The starting design is a 79-residue minibinder that lays two helices across a mostly loop-covered surface of its target, a DNA ligase, possibly one domain of it.

Target sequence: MKELLEVKKIFDSLASTSSRKEKERILEKYKNNRMFVECLQFLLDSNILTGISKNKICKNLNNTSHNELENIYDMLDYLIKNNTGRNIDVKTIQVFASKDEKLKDFIFNLATKSIKLGITYKTVDKIMPGLII

Starting design: SIPFADMSPAERARAHNQAERHRTLLRIYQKNFPKARRMLAAAPPGSEDAKWTEGQIRKIHKVILRLKAALRDYRRQQQ

Predicted starting complex, target first:
Amino acid sequence: MKELLEVKKIFDSLASTSSRKEKERILEKYKNNRMFVECLQFLLDSNILTGISKNKICKNLNNTSHNELENIYDMLDYLIKNNTGRNIDVKTIQVFASKDEKLKDFIFNLATKSIKLGITYKTVDKIMPGLII
Amino acid sequence: SIPFADMSPAERARAHNQAERHRTLLRIYQKNFPKARRMLAAAPPGSEDAKWTEGQIRKIHKVILRLKAALRDYRRQQQ
């Protein structure tokens, strides 16, 4: 969770600037950080659908079972494999996000693929060739 | 498509890795597509759940077609 908080800060930095040069600098600085790269690839890969909308992730699911996720890599793999937005899938992400209040919104926005970075495919491909499939 | 003979070793390695990722995603989506169709069949006709599920089925199908096309292109590059 501590490492994921650093990744969240990188995403916040990307989202907070409108400068293409600054976005490229940030991408270049962190292109070898595995957790950042995997989260970025998940977010930007249009072939990955999670089936979970922003409305769904906020549903009250108190009587719903869930699976346990240990880390962000488990979450990314889970959502790739379980992409139909079942109540158990939504609850699973809600429980995982509840482990750290500082990361909750970031986890929800990643799981719903609703993070807006303002980065073009050209910009990402320039710095990280082959990342976006 | 660009044939392997016109690629650098790094470009060929990236193409291989992309193809392996596409195969993995295709297997997952092909497995989940009939599940999504069964979810739609169980939803009340005209309901918000049915409308949303129809949208998801269309998106899944579009991704399957895109992945198949990408894999056909990869096979051509190998020839």
């Amino acid at each position: 969770m501590k490492e994921l908080l650093e990744v969240k800060k990188i995403f916040d930095s990307l989202a907070s600037t409108s400068s293409r040069k600054e976005k490229e600098r940030i991408l270049e600085k962190y292109k070898n950080n595995r957790m950042f790269v995997e989260c970025l690839q998940f977010l930007l890969d249009s072939n990955i659908l999670t089936g979970i909308s922003k409305n769904k992730i906020c549903k009250n699911l108190n009587n719903t079972s869930h699976n346990e996720l240990e880390n962000i890599y488990d979450m990314l793999d889970y959502l790739i494999k379980n992409n139909t937005g079942r109540n158990i899938d939504v609850k699973t992400i809600q429980v995982f996000a509840s482990k750290d209040e500082k990361l909750k919104d970031f986890i929800f926005n990643l799981a719903t693929k609703s993070i807006k970075l303002g980065i073009t495919y050209k910009t990402v491909d320039k710095i990280m060739p082959g990342l976006i499939i | 498509s660009i044939p392997f003979a016109d690629m650098s070793p790094a470009e060929r390695a990236r193409a291989h890795n992309q193809a392996e990722r596409h195969r993995t995603l295709l297997r997952i989506y092909q497995k989940n597509f009939p599940k999504a169709r069964r979810m739609l069949a169980a939803a009340p006709p005209g309901s918000e759940d049915a409308k949303w599920t129809e949208g998801q089925i269309r998106k899944i199908h579009k991704v399957i077609l895109r992945l198949k096309a990408a894999l056909r292109d990869y096979r051509r590059q190998q020839q």

On binder helix 1, Arg21 forms a salt bridge with target Asp45, while Tyr29 and Asn32 make hydrogen bonds. Helix 2 rests on the target loop around Asn47 and Leu49. Every structure and outcome here is computed, with nothing measured at the bench. Each variant is made from the running best, and its mutations carry forward only if it ranks higher.

## Variant 1: I28W

Binder Ile28 packs against target Ile80 and Lys81. What does a larger hydrophobic side chain do here?

Result: The predicted effect is negative. No reliable pose emerges, perhaps because tryptophan is too bulky.

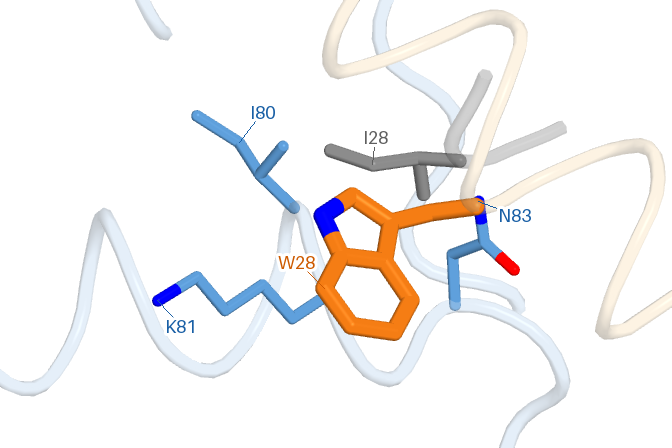
I28W, with the old side chain gray, the new one orange, and target Ile80, Lys81 and Asn83 blue. Dashes in these pictures mark polar contacts in a single prediction; the description keeps to bonds found in a majority of the models.

## Variant 2: M39Y

Binder Met39 rests on target Thr84. How does an aromatic ring compare?

Result: The predicted effect is strongly negative, and the binder's placement becomes uncertain. A rigid ring may not fit where flexible methionine does.

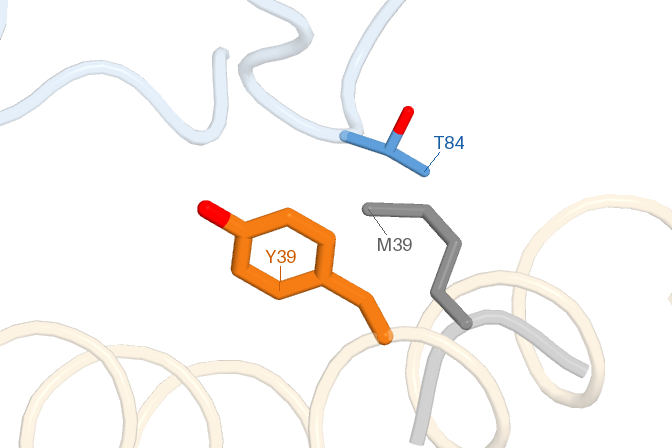
M39Y beside target Thr84.

## Variant 3: H22N, Q30K, W52H

Binder His22 contacts target Ile133, Gln30 has no steady partner, and Trp52 lies against target Gly51 and Lys56. What happens when all three change?

Result: The predicted effect is neutral, so the running best stays. Binder Asn22 grazes Ile133, Lys30 remains unpartnered, and His52 hydrogen-bonds to Gly51's backbone, possibly offsetting lost packing.

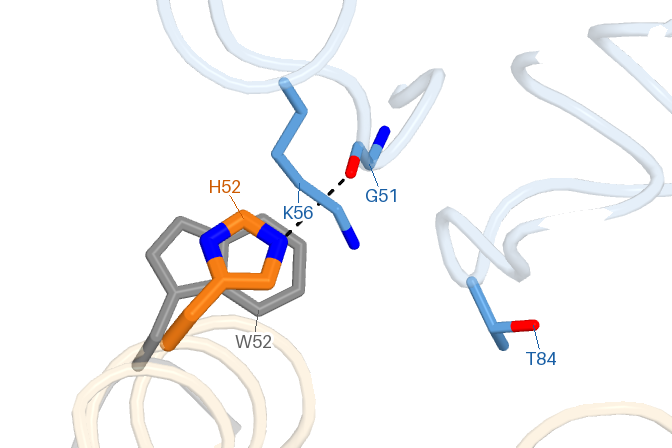
W52H near target Gly51, Lys56 and Thr84.

## Variant 4: L25K

Binder Leu25 brushes target Asp45, Asn47 and Ile80. Does a positive charge suit this spot?

Result: No, the predicted effect is sharply negative, with no dependable pose. Despite the nearby aspartate, partly burying a charge may be costly.

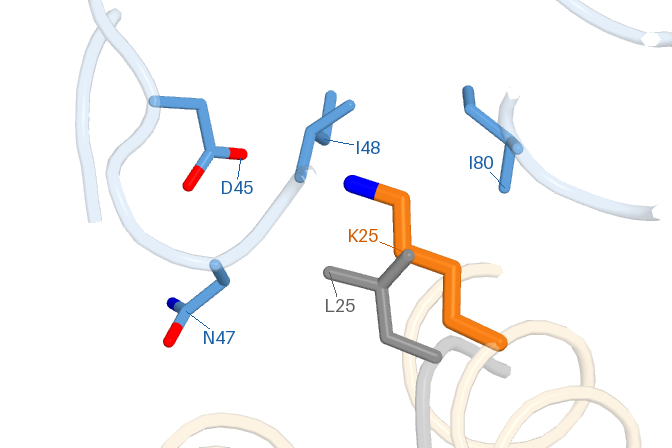
L25K among target Asp45, Asn47, Ile48 and Ile80.

## Variant 5: Q18K, K59Y

Binder Gln18 leans on target Ile133, and Lys59 just reaches target Leu49. How do lysine and tyrosine fare in their places?

Result: The pair has a large negative predicted effect. Without a trustworthy pose, contacts cannot explain it, and neither mutation can be singled out.

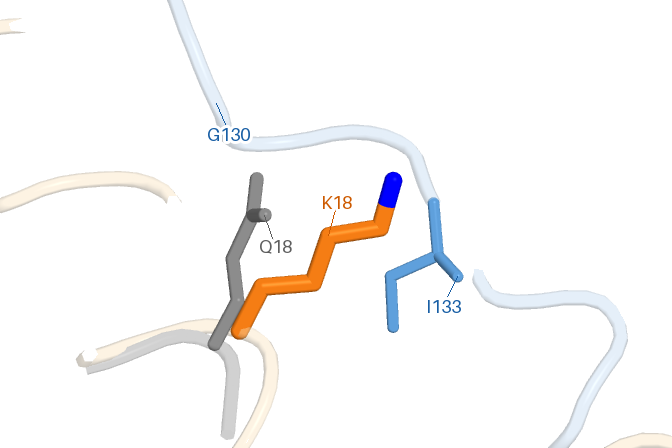
Q18K beside target Gly130 and Ile133.

## Variant 6: I28W, W52Y

Binder Ile28 meets target Ile80 and Lys81, while Trp52 meets target Gly51 and Lys56. What if the first grows and the second shrinks?

Result: The predicted effect is strongly negative, and the pose is unresolved. I28W alone costs less, suggesting that Tyr52 adds harm in this pairing.

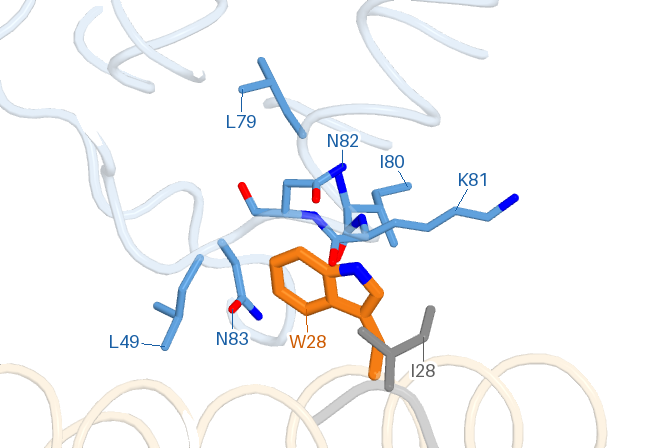
I28W laid onto the earlier pose, near target Leu49, Ile80, Lys81 and Asn83.

## Variant 7: L25H

Binder Leu25 lightly touches target Asp45, Asn47 and Ile80. Can a polar ring serve instead?

Result: Histidine has a negative predicted effect and leaves the placement in doubt. It may cost less than lysine because it is mostly uncharged.

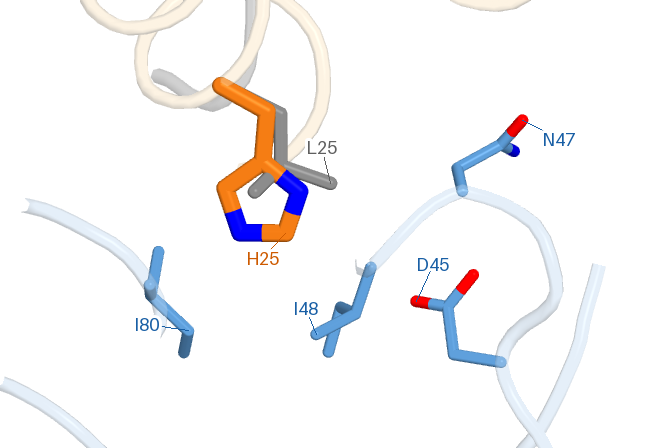
L25H among target Asp45, Asn47, Ile48 and Ile80.

## Variant 8: R66K

Binder Arg66 hydrogen-bonds to target Asn47 and the backbone of target Ser46. Does it matter which basic residue sits here?

Result: The swap is predicted to be neutral and is not kept. Lys66 bonds to the same residues, so either long donor seems adequate.

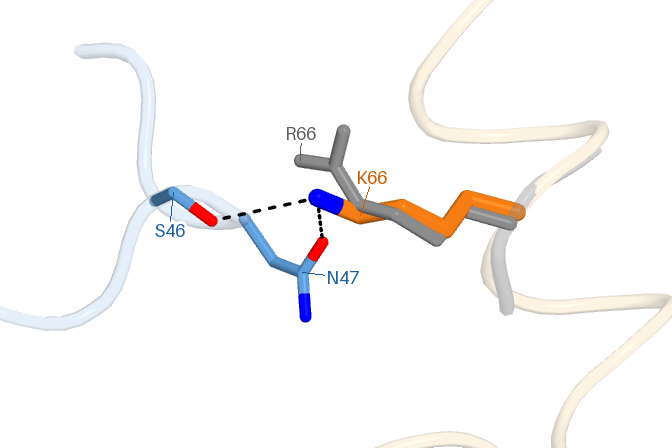
R66K beside target Ser46 and Asn47.

## Variant 9: Y29M

Binder Tyr29 hydrogen-bonds to the target backbone at Asn47 and Leu49 and packs against Leu49 and Asn83. What does a flexible, nonpolar replacement do?

Result: A large negative effect is predicted, with no settled pose. Methionine cannot replace the hydroxyl's hydrogen bonds, suggesting that this position needs a polar group.

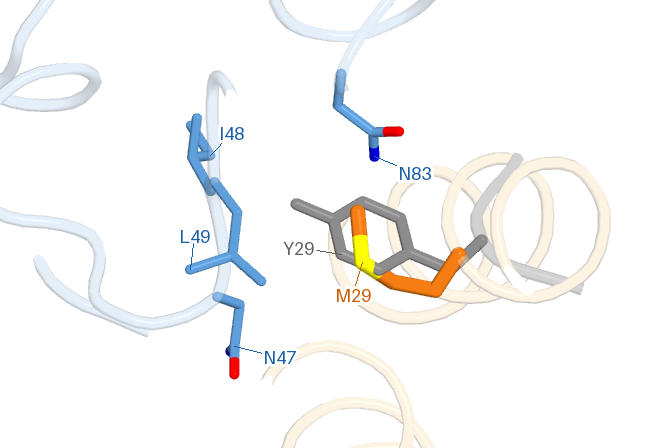
Y29M laid onto the earlier pose, near target Asn47, Ile48, Leu49 and Asn83.

## Variant 10: K35R

Binder Lys35, on helix 1, makes no lasting target contact. Does arginine change anything?

Result: The predicted effect is positive, and this becomes the running best. Arg35 packs against target Thr84 and Arg86. Its flat guanidinium group may gain enough contact to outweigh the like charge on Arg86.

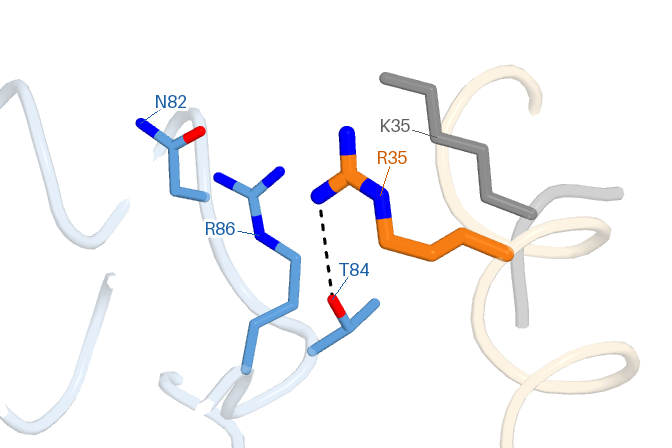
K35R near target Asn82, Thr84 and Arg86.

## Variant 11: M39E, W52F, R66K

Binder Met39 now contacts target Thr84 and Arg86, Trp52 covers target Gly51, Ser53 and Lys56, and Arg66 bonds to target Ser46 and Asn47. How does an acid fare alongside two conservative swaps?

Result: Together their predicted effect is negative. Glu39 only skims its partners, Phe52 loses Ser53, and Lys66 still bonds to both of its own. Reduced packing is a plausible cause.

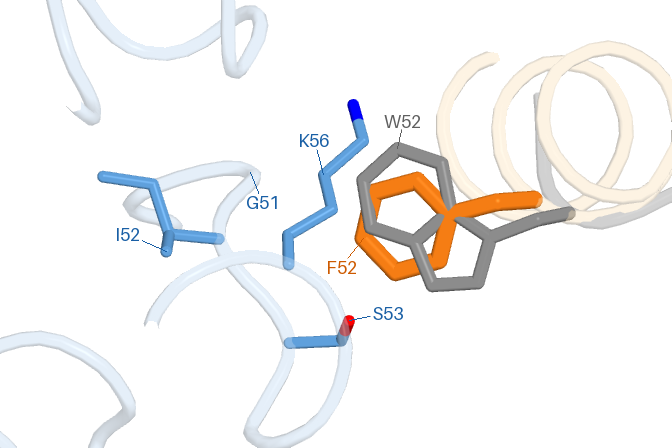
W52F near target Gly51, Ile52, Ser53 and Lys56.

## Variant 12: L25D, K59M

Binder Leu25 grazes target Asp45, Asn47 and Ile80, and Lys59 grazes target Leu49. What if one position gains a charge and the other loses one?

Result: The predicted effect is heavily negative, with no reliable placement. Repulsion between binder Asp25 and target Asp45 could contribute, though the mutations are not separated.

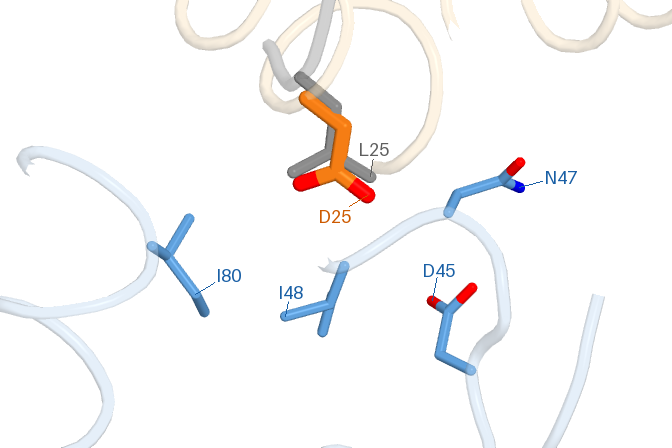
L25D laid onto the earlier pose, among target Asp45, Asn47, Ile48 and Ile80.

## Variant 13: I28V, M39R

Binder Ile28 sits on target Ile80 and Lys81, and Met39 on target Thr84 and Arg86. What comes of trimming one and charging the other?

Result: The prediction is strongly negative and the pose uncertain. Valine may underfill its site, or Arg39 may crowd positive charge near target Arg86.

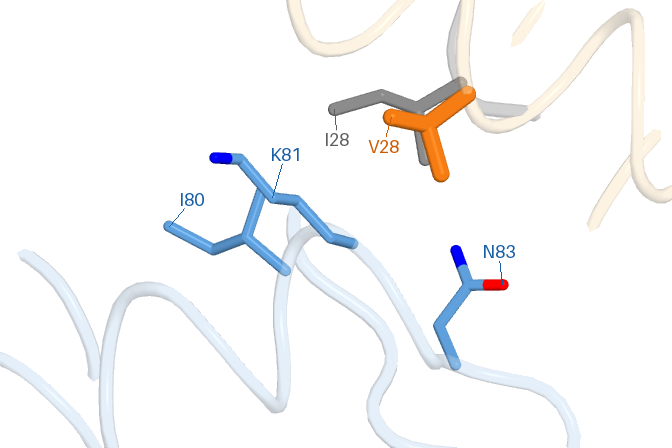
I28V beside target Ile80, Lys81 and Asn83.

## Variant 14: Q18I, W52L

Binder Gln18 touches target Ile133, and Trp52 spans target Gly51, Ser53 and Lys56. Do branched aliphatic side chains suit these sites?

Result: The predicted effect is large and negative. The binder shifts, with Ile18 against target Gln41 and Leu131 and Leu52 left without a steady partner. New contacts include a hydrogen bond from binder His22 to target Asp45. They apparently cannot repay the loss of the binder's Arg21 salt bridge, Ile28 packing with target Ile80, and Asn32 bond to target Lys81.

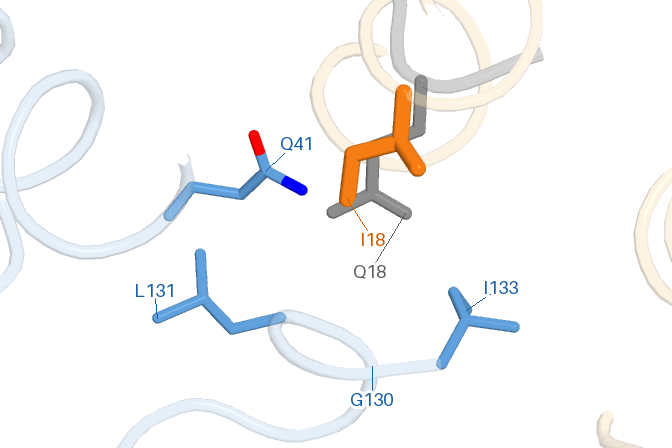
Q18I near target Gln41, Gly130, Leu131 and Ile133, with the earlier binder laid onto the variant's pose.

## Variant 15: H22S, Y29N

Binder His22 contacts target Ile133, while Tyr29 bonds to the target backbone at Asn47 and Leu49 and rests on Leu49 and Asn83. What if both rings become small polar groups?

Result: The predicted effect is strongly positive, giving a new running best. Ser22 scarcely reaches Ile133, and Asn29 hydrogen-bonds to Asn83. Binder Gln18 gains bonds to the target backbone at Gly130 and Ile132, and binder Asn32 packs against Asn83. Smaller side chains may let helix 1 seat better while position 29 stays polar, but neither mutation can take sole credit.

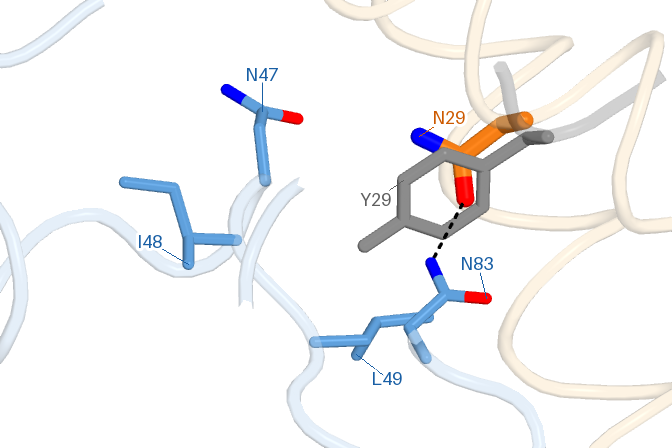
Y29N near target Asn47, Ile48, Leu49 and Asn83.

## Variant 16: R14I, T53L, K59A

Binder Arg14 lies against target Pro129, Thr53 has no steady contact, and Lys59 now rests on target Leu49. What do three nonpolar replacements do?

Result: Their joint predicted effect is positive, and all three carry forward. Ile14 and Ala59 keep the same partners, while Leu53 brushes target Thr84. Binder Arg21 and Gln56 gain bonds to the target backbone at Leu131 and Thr50, respectively, and binder Ala36 meets Thr84, though Arg35 loses a bond to target Asn82. Shedding long charged side chains may allow a closer fit.

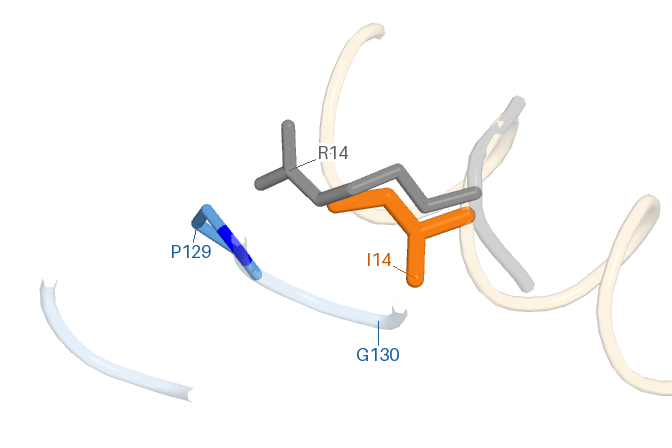
R14I beside target Pro129 and Gly130.

## What the target wants

The overall best is variant 16, which carries R14I, H22S, Y29N, K35R, T53L and K59A. It ranks far above the start, with a confidently predicted interface.

Final design: SIPFADMSPAERAIAHNQAERSRTLLRINQKNFPRARRMLAAAPPGSEDAKWLEGQIRAIHKVILRLKAALRDYRRQQQ

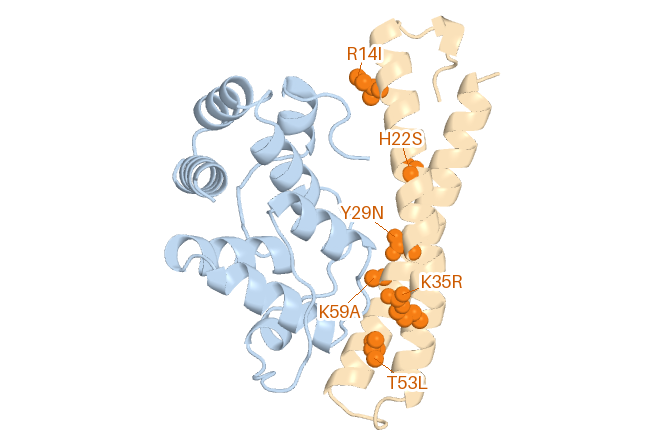
The final complex, with the target pale blue, the binder pale orange and the side chains that differ from the start as orange spheres.

On binder helix 1, the predictions favor polar side chains that engage the target's loops: Gln18 for the backbone of Gly130 and Ile132, Arg21 for Asp45, and Asn29 and Asn32 for Asn83. They favor medium-sized nonpolar residues alongside, with Leu25 on target Asn47 and Ile48, Ile28 on target Ile80 and Lys81, and Met39 joining Arg35 near target Thr84 and Arg86.

On helix 2, the favored design sets Trp52 against target Gly51 and Lys56, covers target Asn47 and Leu49 with nonpolar Ala59, Ile60, Val63 and Leu67, and hydrogen-bonds through Gln56 and Arg66, where lysine appears to serve too. Binder Ile14, Ser22, Asn29, Leu53 and Ala59 are supported only in combination.

The predictions disfavor charged or polar residues at binder position 25, tryptophan at 28, methionine at 29 and tyrosine at 39. Less certainly, since they come with other mutations, they also argue against valine at 28, charges at 39, leucine at 52 and replacing Gln18.